The target is a Halomonas protein annotated as containing a class 1 helix-hairpin-helix DNA-binding motif, and the sequence used here may be just one domain of it. The binding site is a largely helical patch with loops at its edges, and the binder is an antibody Fv.

Target sequence: MKTLLKALSLSLLLGTASMALAQEVAPININTADAELLAELPGIGNAKAQAIIDERDANGPFDSVDALARVNGIGEATVANLRDQVEY

Starting antibody: VH: QVQLQHSGGGLEQPGGSLRISCAASGFTVSDHIMSWVRQAPGKGLQWVSTIRSSGGTTHYADSVRGRFTVSRDTSKNMVYLQMNSLRVEDTALYYCVKTKWGTDFWGQGTLVTVSS VL: DIQMTQSPATLSVSPGETVTLSCRASQSIIKALAWYRHKAGQAPMILVSGASNLASGAPARFSGSGYGTEFTLTITSLQSEDFAVYYCLQRFGYPRTFGQGTKVEVK

Predicted starting complex, target first:
């Protein structure tokens, strides 16, 4: 009885911590985010954020994170640095 | 249900001014790339100007920079092209074009004629 | 400025034929290319965006390909409405620039 209760309490604490970690950072959607939000990405300033929006409006939505490299001024190195902070 | 209605075309003399307009319905002009494209008699298509959705940054063809101004009025859902210091070579059918997600919708165009 | 060069200038073909039109950019535009069909008396119609994406409402007989500086539009089984002028447009840089056009006419 005491060992089962301790195991259940520890499992609940671990579950709570996992939920808190999962809620800490939301990825930025590169197809719907505005320029201010896009400009928070590493290597993306105000000019590149506006270029992302112009590119997706002109040539279609991004169908992958790697497709960001089609934006004038965004190369593969920049995409690699921001990959874990974005979604599409 | 998307519509682009042109107005303001006509005849002007060289050195004159004219404003042409594009009234949009079925979408919000500030959410789209809005462009002017022209075709002179017997010539191909020429891009003239764009106002971008984000930030409202404007761009111009070299042949019109400093003479033409693209603008929009979001409250009236209108796009304008103010044409100053008109030249004979500005004679063309002027199209208003909306672009988003790679897709275009074109208005019917309005004719601008510049002659003495 | 990015120059766009189309070839051929004119193409004389029969209905039902398959044709390929070419567009070359003076510098890389990656995939930022649109194709248009322009029939006299009508507004231009977008056929392809992003080099290879068939536009909504464009007939399935149209397909685009290319990357960088060299692009093609293929029209399979030409229909009567396909006898028109075709333009490519680069949407990579400003100023935007059209090619000079390819006229497709009946033989």
């Amino acid at each position: 009885m005491k060992t089962l209760l301790k195991a259940l309490s520890l499992s609940l604490l671990l579950g709570t911590a996992s939920m808190a970690l999962a809620q800490e950072v939301a990825p930025i959607n590169i197809n719907t985010a505005d320029a201010e939000l896009l400009a928070e990405l590493p290597g993306i300033g105000n000019a590149k954020a506006q270029a992302i929006i112009d590119e997706r409006d002109a040539n279609g939505p991004f169908d992958s994170v790697d497709a960001l490299a089609r934006v004038n001024g965004i190369g593969e190195a920049t995409v690699a640095n921001l990959r874990d902070q974005v979604e599409y | 249900q998307v519509q682009l209605q042109h107005s303001g075309g006509g005849l002007e003399q060289p050195g004159g001014s004219l404003r042409i307009s594009c009234a949009a319905s079925g979408f919000t002009v500030s959410d789209h790339i809005m462009s002017w494209v022209r075709q002179a008699p017997g010539k191909g298509l020429q891009w003239v100007s764009t106002i971008r959705s984000s930030g409202g940054t404007t761009h111009y063809a070299d042949s019109v920079r400093g003479r033409f101004t693209v603008s929009r009025d979001t409250s009236k859902n209108m796009v304008y092209l103010q044409m100053n210091s008109l030249r004979v070579e500005d004679t063309a059918l002027y199209y208003c074009v909306k672009t988003k997600w790679g897709t275009d919708f074109w208005g019917q165009g309005t004719l601008v004629t510049v002659s003495s | 400025d990015i120059q766009m060069t189309q070839s051929p200038a004119t193409l004389s073909v029969s209905p039902g034929e398959t044709v390929t039109l070419s567009c070359r950019a003076s510098q890389s535009i990656i995939k930022a290319l649109a194709w248009y069909r322009h029939k006299a008396g009508q507004a231009p119609m977008i056929l392809v965006s992003g080099a290879s994406n068939l536009a909504s409402g464009a007939p399935a007989r149209f397909s685009g390909s290319g990357y960088g500086t060299e692009f093609t539009l293929t029209i399979t089984s030409l229909q009567s409405e396909d006898f028109a002028v075709y333009y490519c447009l680069q949407r990579f840089g400003y100023p935007r620039t059209f090619g000079q056009g390819t006229k497709v006419e009946v033989k």

The site centers on the helical stretch from Gln50 to Asn59, which includes the acidic Asp54, Glu55 and Asp57. Around it lie Asn31, Gly60, Pro61, Arg70 and Asn72. Target residues have no prefix, while H: and L: mark the antibody's heavy and light chains, each numbered sequentially. All structures and effects on binding described here come from computation, not from experiment. Each variant is built on and compared with the template, the best design up to that point.

The first variant combines H:p.Trp101Val, H:p.Gly102Tyr and L:p.Ile30Glu. In CDR-H3, H:Trp101 rests against Pro61, and both it and H:Gly102 form main-chain hydrogen bonds with Asp57. L:Ile30, in CDR-L1, leans on Arg70. The variant is expected to be a much weaker binder. It has no reliable predicted placement on the target, and the loss cannot be assigned to any one mutation.

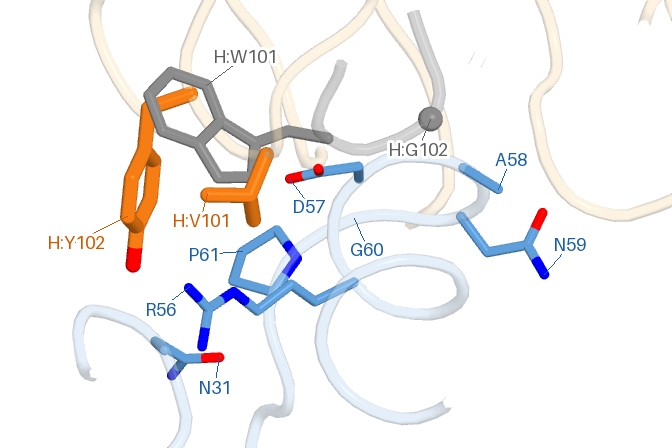
H:p.Trp101Val and H:p.Gly102Tyr near Asp57 and Pro61, with old side chains in gray, new ones in orange and target residues in blue. Only one of the repeated predictions is pictured each time, with dashes for its possible hydrogen bonds; a bond that most other predictions lack is treated as absent in the text.

Next come H:p.Ser53Asp and L:p.Phe92Leu. H:Ser53, in CDR-H2, hydrogen bonds to Asp57, while L:Phe92, in CDR-L3, sits against Asn72. Predicted binding falls sharply, and the binding mode becomes uncertain. A carboxylate beside Asp57 would plausibly turn a hydrogen bond into repulsion, although the leucine may also contribute.

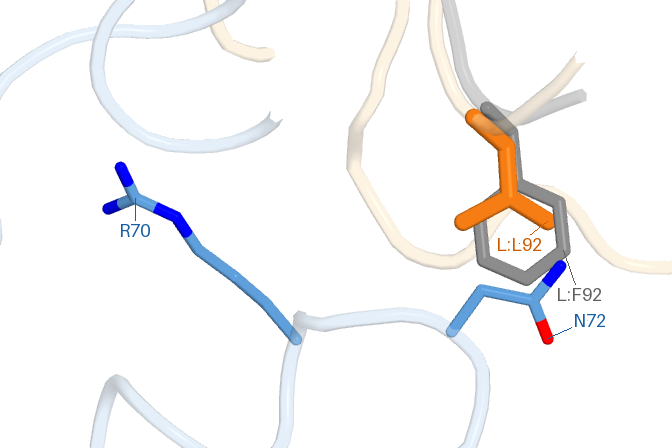
L:p.Phe92Leu near Arg70 and Asn72, with the variant overlaid on the template's pose.

H:p.Gly102Tyr is then tried alone, putting a large ring on the glycine whose backbone meets that of Asp57. This too is expected to be a far weaker binder, with no trustworthy model of the complex. Glycine allows close approach and unusual backbone angles, and the loop may need either. This mutation could by itself account for the first variant's result.

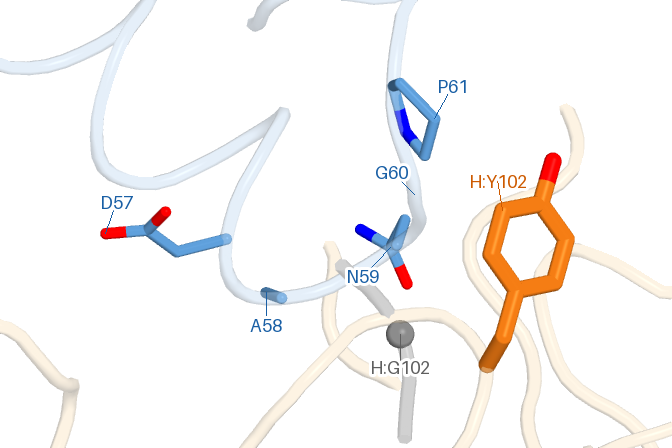
H:p.Gly102Tyr beside target residues Asp57 to Pro61, overlaid on the template's pose.

H:p.Ile33Val removes one carbon from a CDR-H1 side chain that lies against Asp54, Asp57 and Ala58. A much weaker binder is predicted, and the antibody no longer docks convincingly. The full length of isoleucine may be needed to fill the space against the helix.

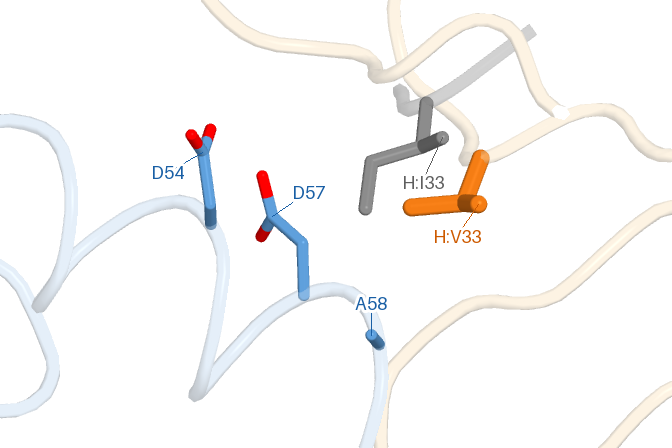
H:p.Ile33Val opposite Asp54, Asp57 and Ala58.

H:p.Arg52Thr replaces a CDR-H2 arginine that lies along Asp54, forms a salt bridge with it and hydrogen bonds to the backbone of Gln50. The variant is expected to be a stronger binder and becomes the template. Threonine only grazes Asp54, so its contacts do not explain the gain. One possibility is that burying a long, charged side chain here costs more than its interactions repay.

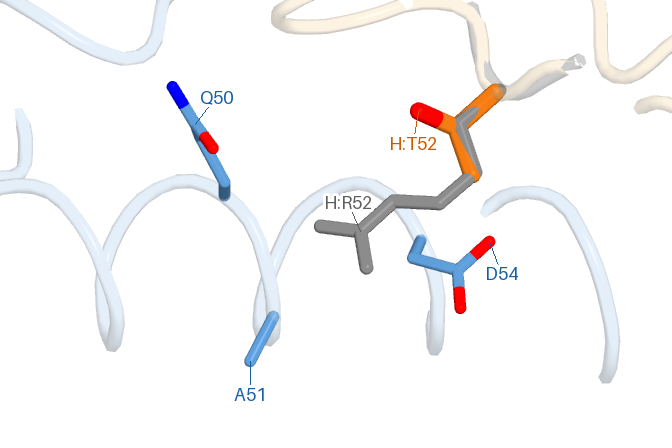
H:p.Arg52Thr beside Gln50, Ala51 and Asp54.

On this template, H:p.Trp101Tyr changes a residue that rests on Arg56 and Pro61 and bonds to Asp57 through its backbone. The prediction is for a much weaker binder. Tyrosine keeps the backbone bond, but the packing against Arg56 and Pro61 is lost and the antibody shifts on the target. The smaller ring may be unable to hold this arrangement unaided.

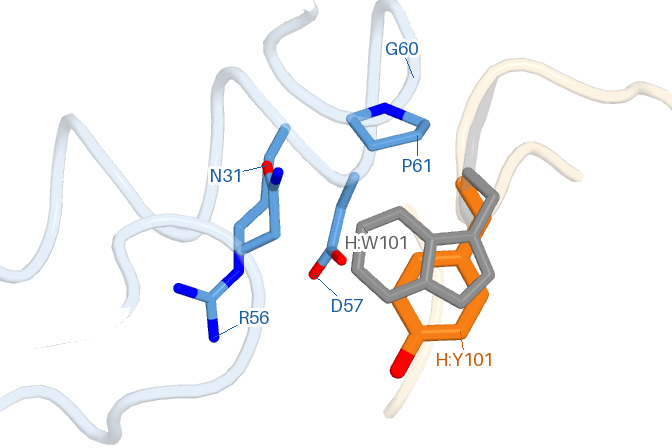
H:p.Trp101Tyr among Asn31, Arg56, Asp57 and Pro61.

The next variant alters CDR-L3 with L:p.Arg91Lys, L:p.Phe92Tyr and L:p.Tyr94Met. L:Arg91 lies against Ala58 and Asn59 and hydrogen bonds to both, L:Phe92 brushes Arg70, and L:Tyr94 contacts and hydrogen bonds to Asp54. Expected binding is far weaker, and no dependable pose emerges. Lysine cannot reproduce arginine's spread of hydrogen bond donors, and methionine lacks tyrosine's hydroxyl, so either could matter, but the effects are not separated.

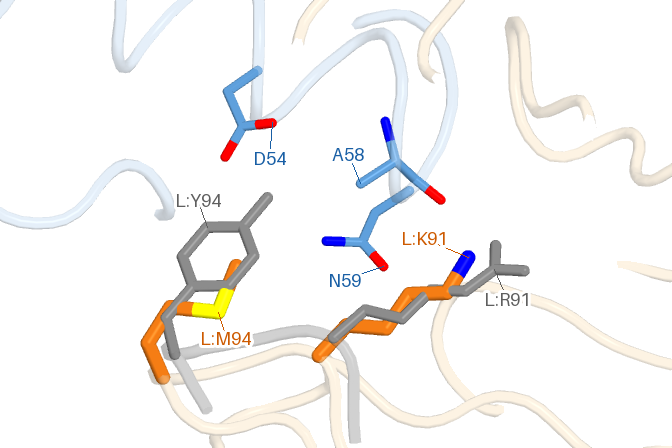
L:p.Arg91Lys and L:p.Tyr94Met near Asp54, Ala58 and Asn59, overlaid on the template's pose.

H:p.Trp101Tyr returns, now paired with L:p.Ala32Lys. The tryptophan again starts out on Arg56 and Pro61, and L:Ala32, in CDR-L1, only just reaches Asn59. Together they are expected to make a stronger binder, and both enter the template.

L:Lys32 extends along Glu55 and Asn59, forming a salt bridge with Glu55 and a hydrogen bond to the backbone of Arg70. H:Tyr101 keeps the Asp57 backbone bond, rests on Pro61 and hydrogen bonds to the backbone of Asn31. Meanwhile L:Ile30 leaves Arg70, L:Arg91 stops packing against Ala58, and L:Tyr94 stops packing against Asp54. Since tyrosine alone fared poorly, adding lysine makes the difference, perhaps by anchoring a pose in which the tyrosine can reach Asn31. Lysine with the original tryptophan remains untested.

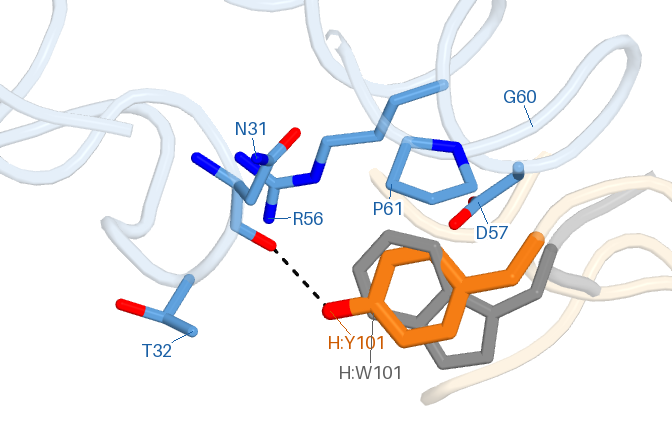
H:p.Trp101Tyr with Asn31, Thr32, Arg56, Asp57 and Pro61.

L:p.Ala55Glu adds a negative charge at a CDR-L2 position that has no consistent contact with the target. The variant is expected to bind about as well as the template and is not kept. Glutamate also stays clear of the target, which probably explains the neutral result.

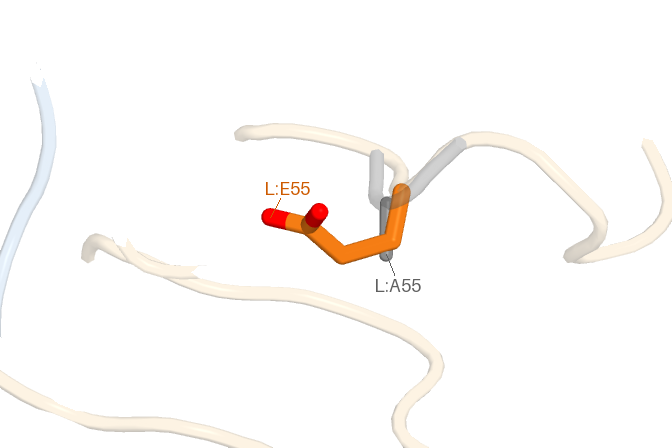
L:p.Ala55Glu, with no target residue near enough to show.

H:p.Gly102Asn places a modest polar side chain on the glycine that bonds to the Asp57 backbone. A much weaker binder is expected, and the complex cannot be modelled with confidence. Asparagine is smaller than tyrosine and relatively tolerant of glycine-like backbone angles, so its failure suggests there may be little room for any side chain.

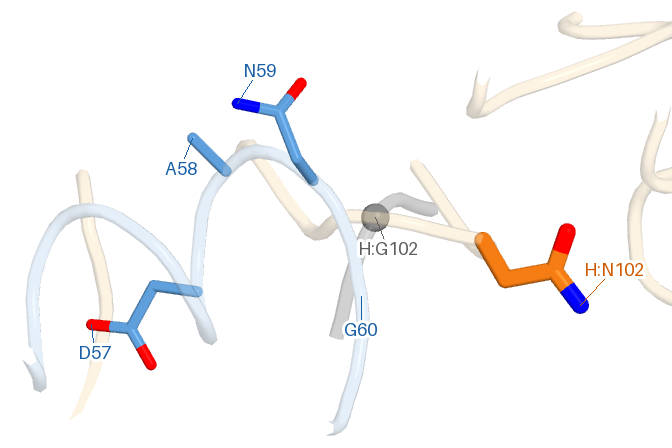
H:p.Gly102Asn beside target residues Asp57 to Gly60, overlaid on the template's pose.

L:p.Ile30Asp, L:p.Gly50Ala and L:p.Ala55Glu are then applied together, in CDR-L1 and CDR-L2. None of the replaced residues steadily touches the target in the current template. The combination is predicted to be a stronger binder, and all three are carried forward. L:Ala50 makes glancing contact with Asn59, while neither acidic residue engages the target consistently. The glutamate was neutral alone, which points toward the other mutations or a joint effect. Alanine might steady its loop, but the contacts say little about the cause.

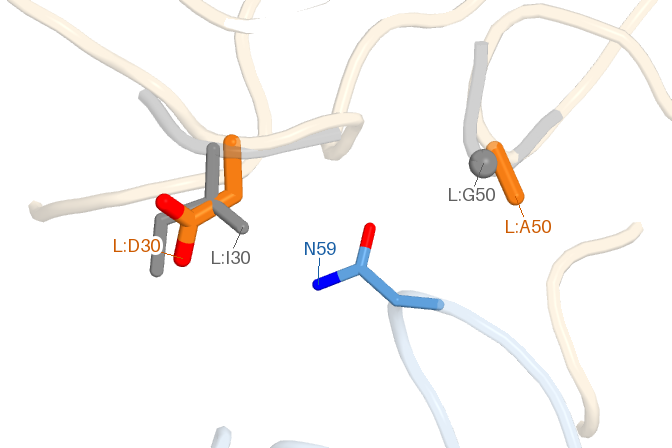
L:p.Gly50Ala and L:p.Ile30Asp, shown with Asn59.

Another variant pairs H:p.Ser54His with L:p.Lys32Arg. H:Ser54, in CDR-H2, nestles against Gln50 and Ile53. L:Lys32 lies along Glu55, Asn59 and Arg70, with its salt bridge and hydrogen bond intact. This one is expected to be a far weaker binder. Histidine keeps Ile53 but loses Gln50, and arginine retains the lysine's interactions while bringing its positive charge close to Arg70. Repulsion there, a poor fit for histidine, or both could be responsible.

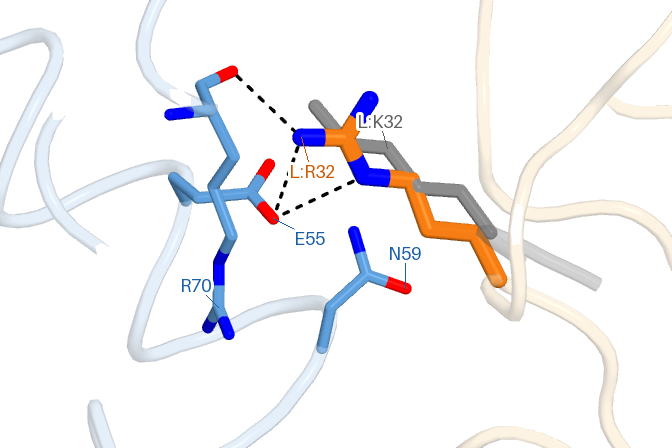
L:p.Lys32Arg among Glu55, Asn59 and Arg70.

H:p.Ser54Ala, H:p.Gly102Pro and L:p.Phe92Tyr replace the serine against Gln50 and Ile53, the glycine bonded to Asp57, and a phenylalanine that now skims Asn72. Predicted binding drops steeply. Alanine and tyrosine preserve their predecessors' contacts, but proline loses hold of the target. H:Tyr101 gives up its Asn31 hydrogen bond and now meets Asn59 and Gly60, and H:Thr57 gains a hydrogen bond to Gln50. Proline, with its rigid ring and no amide hydrogen, is the likeliest cause given the other results at this position, though it is not tested alone.

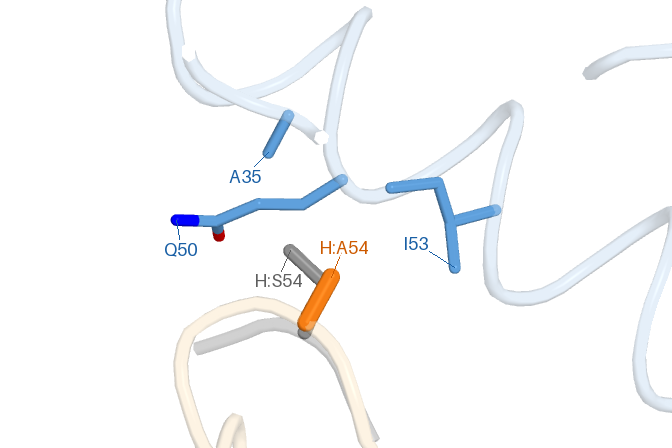
H:p.Ser54Ala near Ala35, Gln50 and Ile53.

H:p.Thr52Val, H:p.Thr99Met and H:p.Tyr101Leu trade hydroxyl-bearing residues for hydrophobic ones. H:Thr52 lightly contacts Asp54, and H:Thr99, in CDR-H3, grazes Asp57 and Ala58. H:Tyr101 bonds to Asn31 and Asp57 and rests on Arg56 and Pro61. The result is expected to be a much weaker binder. Valine packs against Asp54 and methionine against Ala58, while leucine keeps Asp57 and Pro61 but loses Asn31 and Arg56. The added nonpolar contact apparently fails to make up for the missing tyrosine, although any of these mutations could carry a cost.

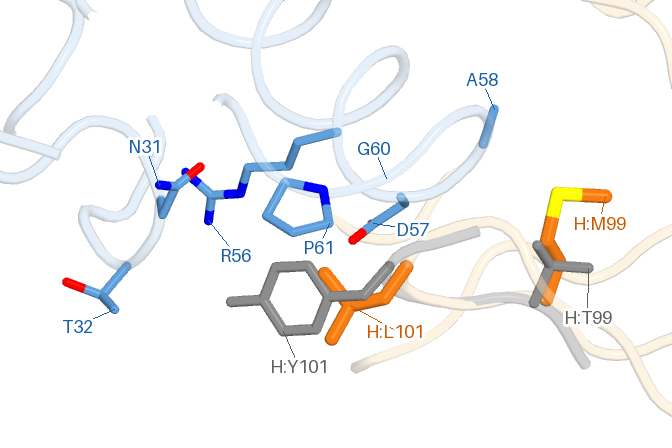
H:p.Tyr101Leu and H:p.Thr99Met near Asn31, Arg56, Asp57, Ala58 and Pro61.

H:p.Ile33Val is revisited alongside L:p.Ala50Asp. The isoleucine now sits against Asp57 and Ala58, and the alanine at the edge of Asn59. A far weaker binder is predicted, with no credible docking arrangement. This echoes the earlier result for valine alone, so the aspartate's own effect is unknown.

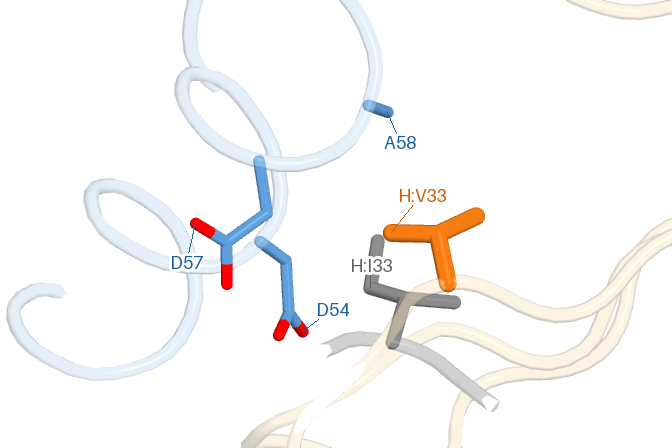
H:p.Ile33Val facing Asp54, Asp57 and Ala58.

The best design overall is therefore the template carrying H:p.Arg52Thr, H:p.Trp101Tyr, L:p.Ile30Asp, L:p.Ala32Lys, L:p.Gly50Ala and L:p.Ala55Glu. It is expected to be a much stronger binder than the starting antibody, and its interface is modelled with confidence.

Final antibody: VH: QVQLQHSGGGLEQPGGSLRISCAASGFTVSDHIMSWVRQAPGKGLQWVSTITSSGGTTHYADSVRGRFTVSRDTSKNMVYLQMNSLRVEDTALYYCVKTKYGTDFWGQGTLVTVSS VL: DIQMTQSPATLSVSPGETVTLSCRASQSIDKKLAWYRHKAGQAPMILVSAASNLESGAPARFSGSGYGTEFTLTITSLQSEDFAVYYCLQRFGYPRTFGQGTKVEVK

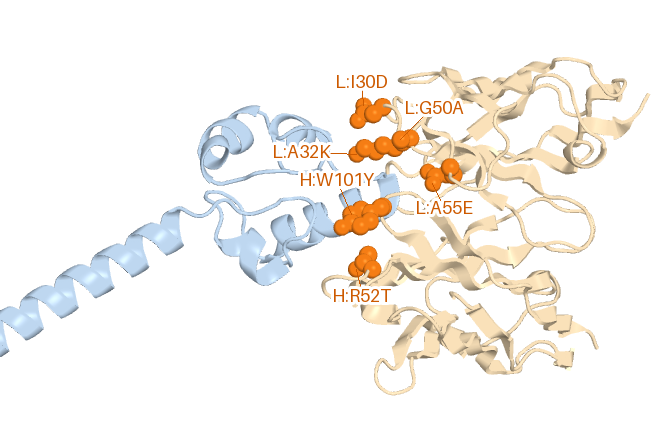
The final complex, with the target in pale blue, the antibody in pale orange and side chains that differ from the start as orange spheres.

For this target, the predictions favor a close grip around Asp57: main-chain hydrogen bonds from H:Tyr101 and H:Gly102, a hydrogen bond from H:Ser53, and H:Ile33 filling the space against Asp57 and Ala58. They favor tyrosine at H:101, spanning Asn31, Arg56 and Pro61, when it is partnered by L:Lys32 reaching Glu55 and the Arg70 backbone. At H:52, compact threonine is preferred to arginine despite the lost salt bridge. H:Ser54 against Gln50 and Ile53, L:Arg91 bonding to Ala58 and Asn59, and L:Tyr94 bonding to Asp54 complete the interface and seem worth keeping, though they were changed only in combinations.

The clearest things the predictions disfavor are replacing H:Gly102, shortening H:Ile33 and using H:Tyr101 without the lysine. More tentatively, they argue against an acid at H:53, arginine at L:32 near Arg70, and exchanging the interface's hydroxyl groups for hydrophobic side chains.